A proline at the start of a short helix, with two leucines nearby, is the landmark of this site on a DUF3471 domain-containing protein from Sphingomonadales. The binder is a nanobody. Every structure here is a prediction, and every outcome comes from scoring the modelled interface, with nothing measured.

Target sequence, possibly a single domain of the protein: MTIGRIFASMLLASVPMTGIAQTAEVTVPPAVLVGYAGTYQTEGPAVTVKLGLDGSFTIAPGMQEPRALRAKSDTEFTVEGTPMRVVFHPKDGKTDSLTIYRGERELHGTRVSK

Starting nanobody: QVQLVESGGGLVQAGGSLRLSCAASGFTSSILTMGWYRQAPGKEREFVAAIFWKGGVTYYADSVKGRFTISRDNAKNTVYLQMNSLKPEDTAVYYCAVILYDDDDGSDQSIYWGQGTQVTVSS

This is the structural model for those sequences.
Amino acid sequence: MTIGRIFASMLLASVPMTGIAQTAEVTVPPAVLVGYAGTYQTEGPAVTVKLGLDGSFTIAPGMQEPRALRAKSDTEFTVEGTPMRVVFHPKDGKTDSLTIYRGERELHGTRVSK
Amino acid sequence: QVQLVESGGGLVQAGGSLRLSCAASGFTSSILTMGWYRQAPGKEREFVAAIFWKGGVTYYADSVKGRFTISRDNAKNTVYLQMNSLKPEDTAVYYCAVILYDDDDGSDQSIYWGQGTQVTVSS
């Protein structure tokens, strides 16, 4: 049974850096994030997506150092410290693919575990 | 084999309080998070609150902030939701969820759902 189309549209209103904190802007529910977790094979390296013990959400190529994913929406994330974006493609409660954008270049990842 | 047993639902008048409990068992993996989601008739399931097990970091949906408090008892693998100042729009089936992770082989993180407990808030 497919577990749930869970949509939790918890976008914080974007406010300019005028004394506001984007500190709690991530409101993507854990149930959504865990659906994205796993390993995806791209045209380049495989990447591993994990939900961390402290609530962090990360991506790591191979066994390399993980980098934080910062939510822009329920499906789109920026990769901290890089110009890259990651978009997950959920379908019917499952996520079998993602796209990594670096400028105009795209890498397409297909889930290889689970 | 993973079991989640919710309790504490019921009928309450607007302005009242309820406390939900959810005990998780049937696994050897570690708890990453536990949380509460709800589904009102004719609506999709929505996030209510979650707590990350090791550090105790909490998250809440905007619609419940200031009224609901999530907490945990690590020894009992149990999460609680204290619901105060209840409103008719809080009426829903409340589902507990646990996210487990396994350090042994670096395997996937998995989510499991309870059967739900009804909360009805009358005006």

Numbering runs sequentially along each chain, without an antibody scheme, and all replacements are in the binder. Initially, the target's Pro30 meets binder residues Phe47, Ala50, Phe52 and Ile99, while the target's Leu51 and Leu53 together contact binder residues Leu32, Phe52, Tyr101 and Gln109.

The first step is p.Tyr59Leu in CDR2, and predicted affinity rises. The tyrosine has no consistent partner, whereas the leucine rests against the target's Pro30. An aliphatic side chain suits the nonpolar proline ring, but the pose also shifts, so this contact may not be the whole reason. Leu59 is carried forward.

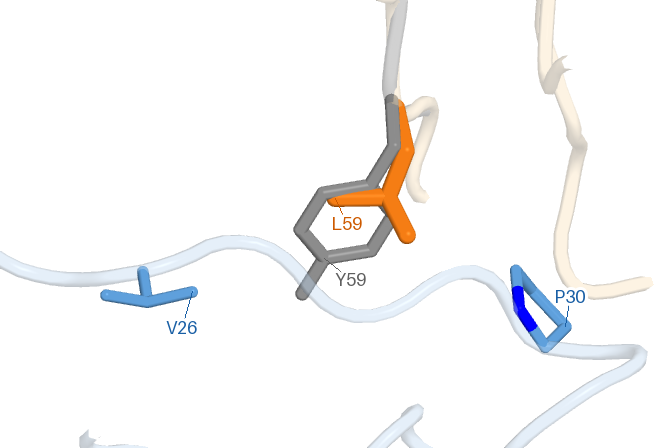
Binder p.Tyr59Leu near target Val26 and Pro30, with the old side chain gray, the new one orange and target residues blue. In every panel, a dashed line is a polar contact in that particular model; some don't hold up in repeat predictions, and the text doesn't count them.

Next, p.Tyr101Phe in CDR3 leaves predicted affinity about level with the best design so far. Either ring lies against the target's Leu53, which suggests that the hydroxyl adds little here. Tyr101 stays.

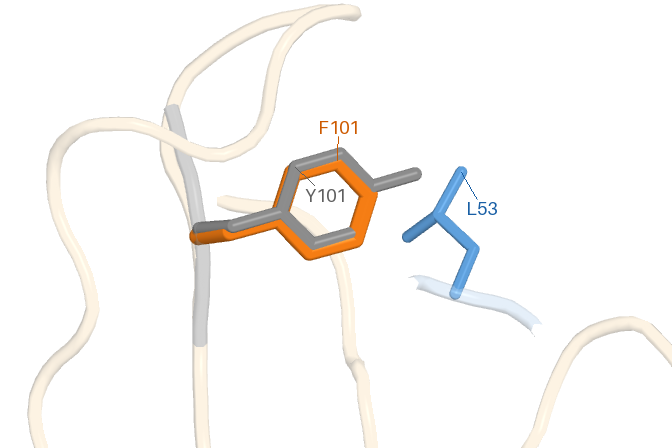
Binder p.Tyr101Phe beside target Leu53.

Also in CDR3, p.Gln109Val is predicted to destabilize the complex. Glutamine forms a hydrogen bond with the backbone of the target's Leu51. Valine's side chain cannot, and it contacts the target's Val34 instead. Neither this nor a new backbone hydrogen bond from the binder's Asp105 to the target's Lys50 seems to cover the loss, and Gln109 is retained.

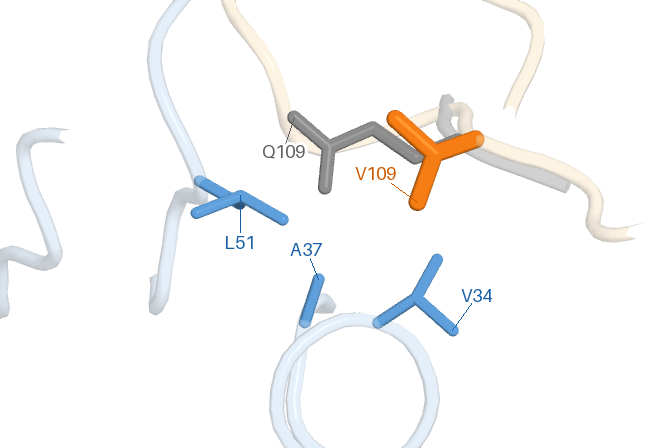
Binder p.Gln109Val with target Val34, Ala37 and Leu51.

With p.Leu32Phe in CDR1, predicted affinity falls. Leucine nestles against the target's Leu51, but phenylalanine finds no lasting contact. Other interactions appear: the binder's Ile31 meets the target's Leu53, the binder's Phe52 reaches the target's Asp54, and a hydrogen bond joins the backbones of binder Trp53 and target Leu53. They apparently fail to make up for the leucine's fit, so the replacement is dropped.

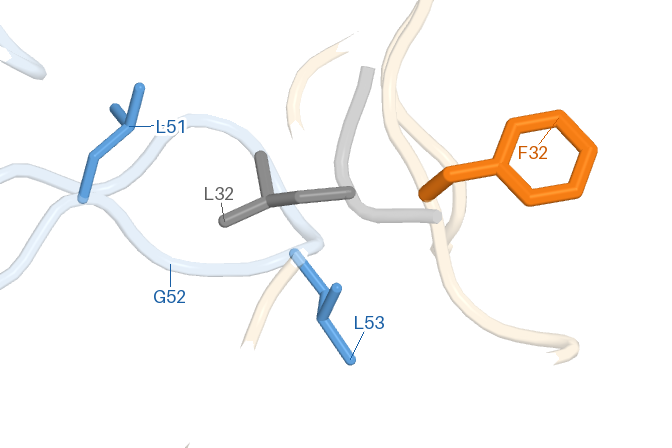
Binder p.Leu32Phe with target Leu51, Gly52 and Leu53.

At the same position, p.Leu32Lys sends predicted affinity sharply down. The variant cannot be placed reliably on the target, so there are no new contacts to read. A plausible cause is the cost of putting a charge where leucine meets the target's nonpolar Leu51. Leu32 remains.

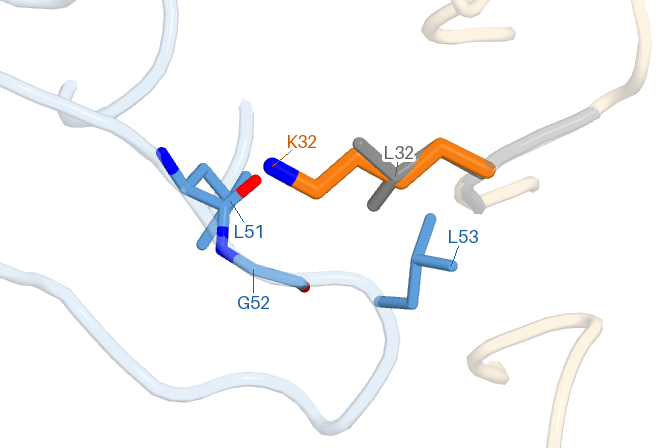
Binder p.Leu32Lys laid onto the earlier design's pose, with target Leu51, Gly52 and Leu53.

The CDR3 replacement p.Asp105Asn makes little difference to predicted affinity and is not kept. Neither residue engages the target consistently, which probably explains why removing the charge hardly matters.

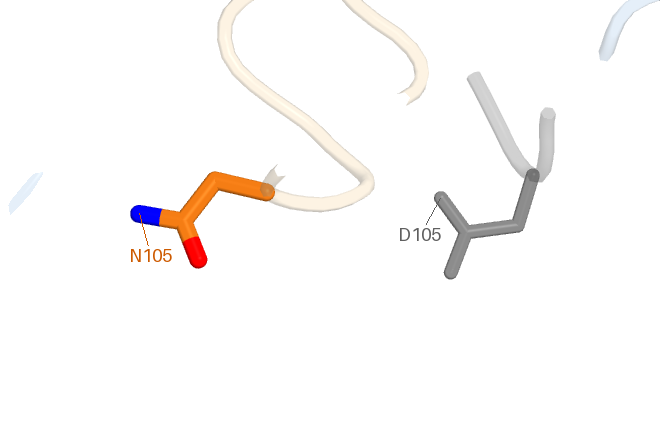
Binder p.Asp105Asn, with the old binder laid onto the new pose and no target residue near enough to draw.

Further along CDR3, p.Asp108Glu is predicted neither to stabilize nor to destabilize the complex appreciably. Aspartate only grazes the target's Lys114, and the longer glutamate settles on no partner. Opposite charges in the same neighborhood do not guarantee a useful salt bridge. Asp108 stays.

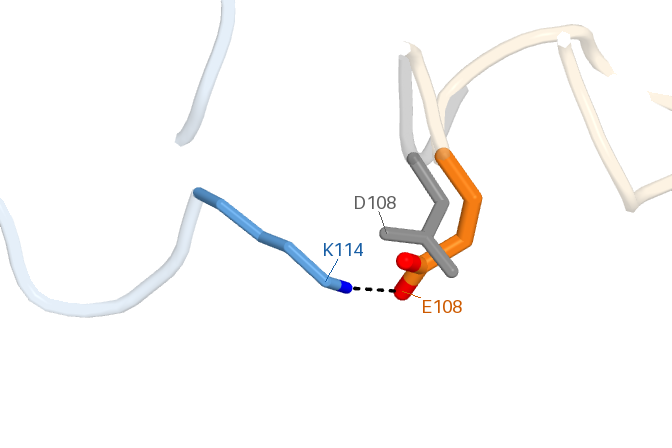
Binder p.Asp108Glu near target Lys114.

In CDR2, p.Phe52Ile leaves predicted affinity roughly unchanged. Phenylalanine spans the target's Pro30, Leu51 and Gly55, while isoleucine sits against the target's Asp54 and Gly55. One set of contacts seems to substitute for the other, and the best design so far keeps Phe52.

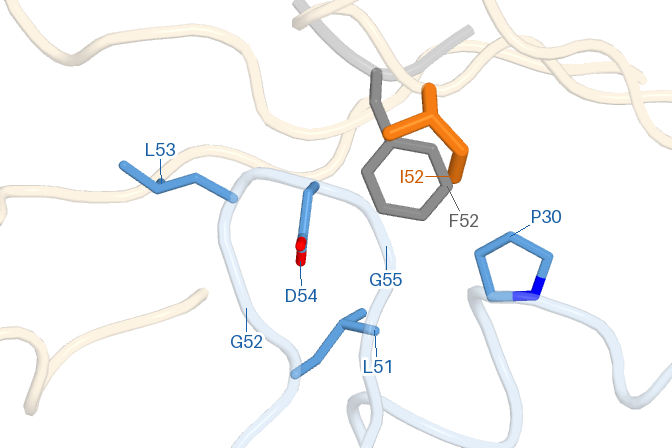
Binder p.Phe52Ile with target Pro30 and the stretch from Leu51 to Gly55.

After p.Ser107Ala in CDR3, predicted affinity holds steady. Serine has no regular contact, and alanine merely brushes the target's Lys114, so the hydroxyl appears to do little for the interface. Ser107 is retained.

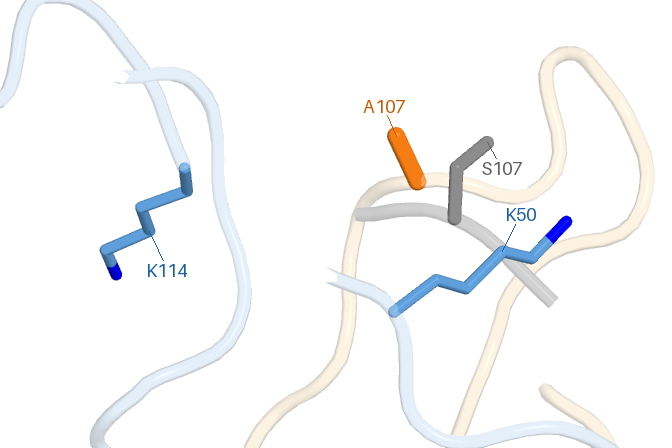
Binder p.Ser107Ala near target Lys50 and Lys114.

Back in CDR2, p.Phe52Trp is predicted to stabilize the complex. Tryptophan preserves the contacts with the target's Pro30 and Gly55, trades the target's Leu51 for Leu53, and forms a hydrogen bond to the target backbone at Gly52. Its indole offers a broad nonpolar face plus an NH donor that both phenylalanine and isoleucine lack, a likely source of the gain. Although the binder's Leu59 loses touch with the target's Pro30, Trp52 joins it in the best design so far.

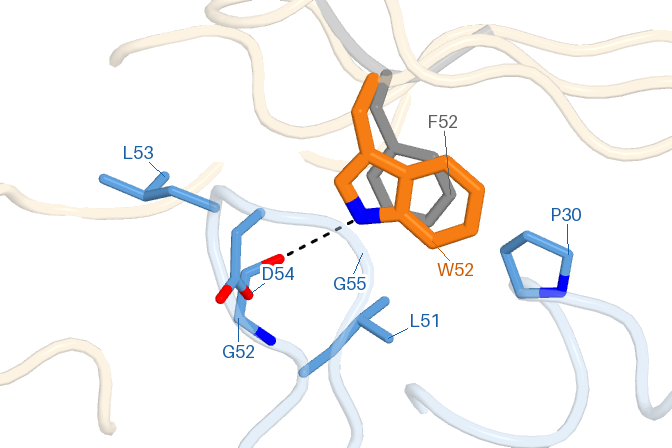
Binder p.Phe52Trp with target Pro30 and the stretch from Leu51 to Gly55.

On that background, p.Gln109Tyr in CDR3 lowers predicted affinity. Like glutamine, tyrosine touches the target's Leu51 and hydrogen-bonds to its backbone, and it also reaches the target's Val34 and Ala37. Meanwhile, the binder's Ile111 loses its contact with that valine. The ring may be crowding out a useful neighbor, though the contacts do not settle the matter. Keeping the hydrogen bond is evidently not enough, and Gln109 stays.

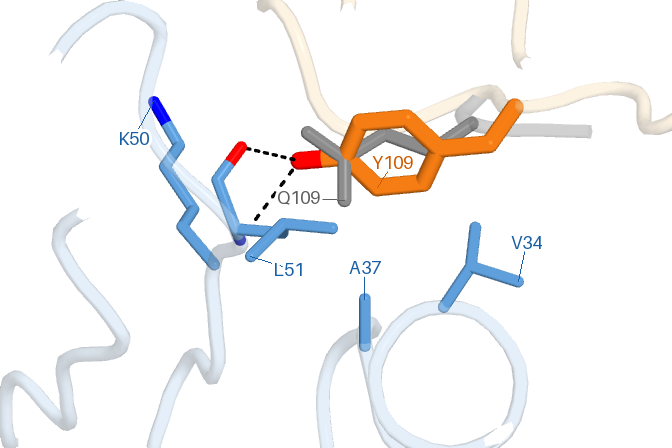
Binder p.Gln109Tyr with target Val34, Ala37, Lys50 and Leu51.

Near the start of CDR3, p.Ile99Pro is predicted to destabilize the complex severely. Isoleucine bridges Pro30 and Val34 on the target's helix, whereas the proline variant yields no trustworthy pose. Proline has less reach, lacks a backbone NH and restricts the chain, so it may disturb both the packing and the loop's shape. Ile99 is kept.

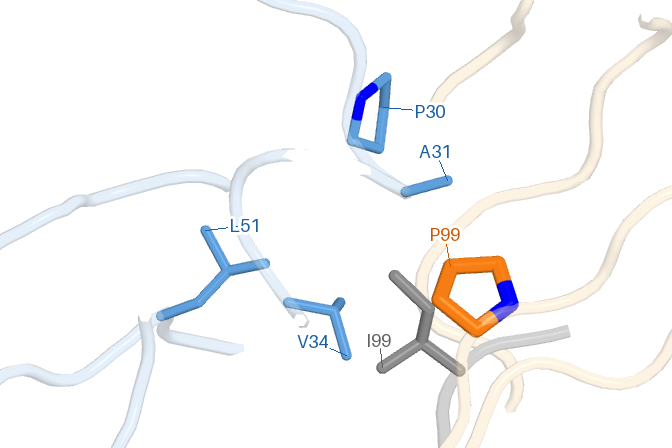
Binder p.Ile99Pro with target Pro30, Ala31, Val34 and Leu51.

The next step, p.Leu32Thr in CDR1, brings a large fall in predicted affinity and is discarded. Threonine contacts the target's Leu53 in place of Leu51, and the binder's Trp52 loses its own contact with the target's Leu53. A shorter, partly polar side chain probably fills this space poorly and unsettles the neighboring tryptophan.

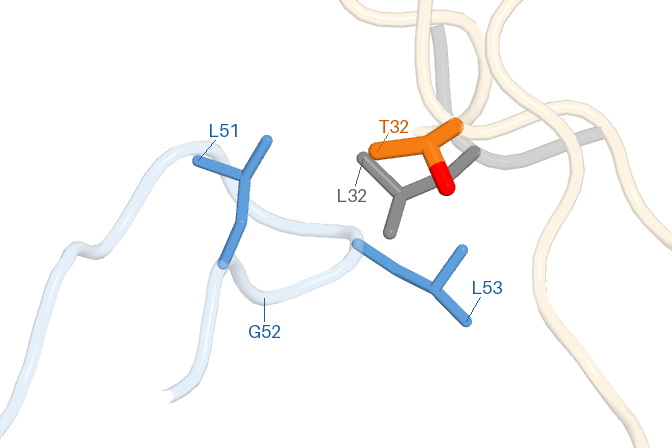
Binder p.Leu32Thr with target Leu51, Gly52 and Leu53.

One position along, p.Thr33Trp makes predicted affinity fall steeply. Threonine only skims the target's Pro30, and with tryptophan no dependable arrangement of the complex emerges. A light contact need not mean spare room, and the indole may be too bulky for the already surrounded proline. Thr33 remains.

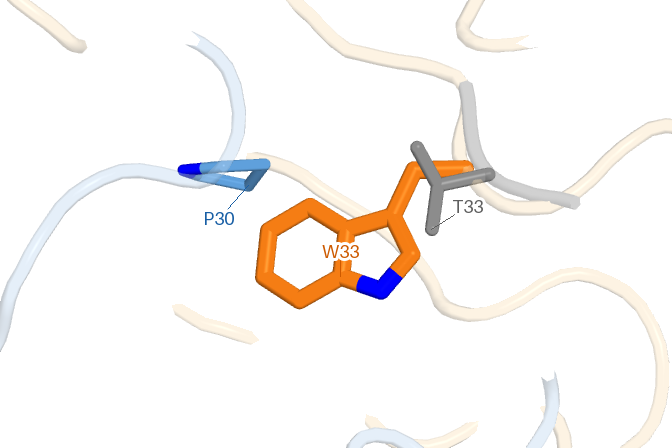
Binder p.Thr33Trp beside target Pro30.

With p.Gly106Gln in CDR3, predicted affinity rises. Glycine lies just within reach of the target's Lys50, and glutamine lightly touches both that lysine and the target's Leu53. Such faint contacts explain little, but the binder's Gln109 also gains packing against the target's Ala37 and Lys50. The benefit may therefore be indirect, with the loss of a flexible glycine helping to position the loop. Gln106 is carried forward.

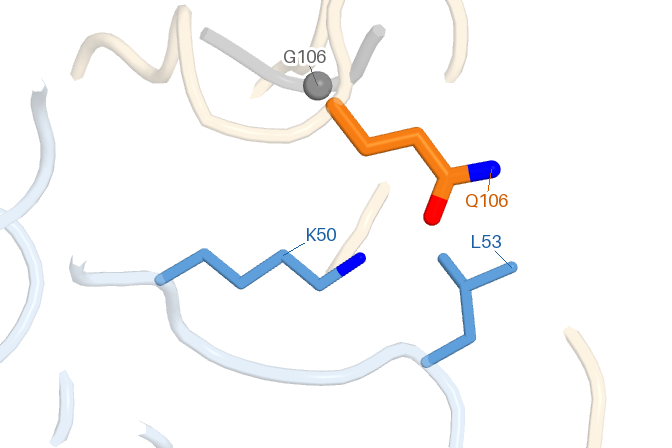
Binder p.Gly106Gln near target Lys50 and Leu53.

Repeated with Gln106 in place, p.Leu32Thr is predicted to destabilize the complex greatly. This time threonine keeps leucine's contact with the target's Leu51 and adds the target's Leu53. The binder's Tyr101 gains a hydrogen bond to the target's Leu51 backbone, and binder residues Asp108 and Gln109 pick up the target's Lys114 and Val34, respectively. However, the binder's Gln109 leaves the target's Ala37, and the binder's Trp52 loses both its hydrogen bond to target Gly52 and its packing against target Leu53. Both threonine variants disturb Trp52, suggesting that Leu32 helps seat it. The leucine stays.

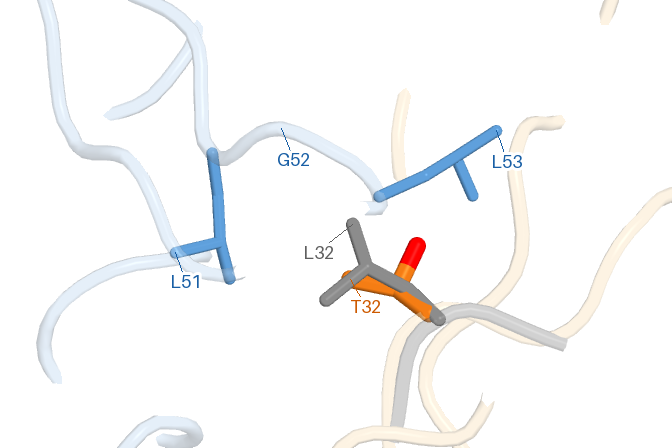
Binder p.Leu32Thr with target Leu51, Gly52 and Leu53, the old binder laid onto the new pose.

The best design overall combines p.Tyr59Leu, p.Phe52Trp and p.Gly106Gln. Its predicted affinity is far above that of the starting nanobody, and its interface is modelled with confidence.

Final nanobody: QVQLVESGGGLVQAGGSLRLSCAASGFTSSILTMGWYRQAPGKEREFVAAIWWKGGVTLYADSVKGRFTISRDNAKNTVYLQMNSLKPEDTAVYYCAVILYDDDDQSDQSIYWGQGTQVTVSS

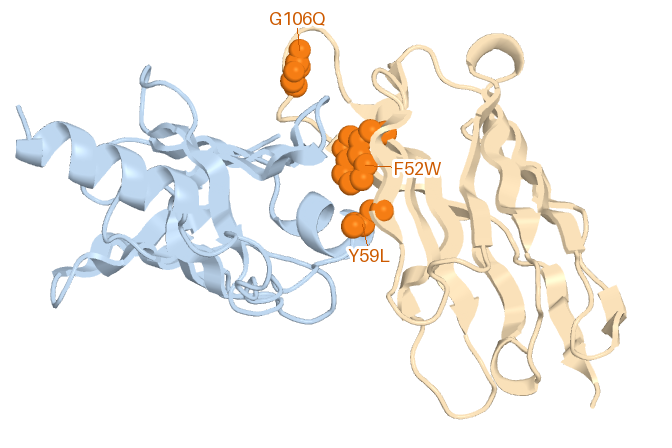
The whole final complex, with the target pale blue, the binder pale orange and the side chains that differ from the start as orange spheres.

For this target, the predictions favor a closely fitted, mostly nonpolar surface around the helix. Binder residues Phe47, Ala50, Trp52 and Ile99 cover the target's Pro30, and the binder's Ile99 and Ile111 meet the target's Val34. The target's Ala31 lies against the binder's Tyr37, Ile111 and Trp113, with Tyr37 also hydrogen-bonding to its backbone. Of these binder positions, only 52 and 99 are tested by replacement. Leucine is favored over tyrosine at binder position 59, where it ends up against the target's Thr27.

Along the target's stretch from Leu51 to Gly55, the predictions favor packing combined with hydrogen bonds to the backbone. In the binder, that means leucine at 32, tryptophan at 52 and glutamine at 109, with either tyrosine or phenylalanine at 101 and glutamine in preference to glycine at 106. The conservative replacements at binder positions 105, 107 and 108 offer no computed gain. The models argue against phenylalanine, lysine or threonine at 32, tryptophan at 33, proline at 99, and valine or tyrosine at 109, even where these bring new contacts.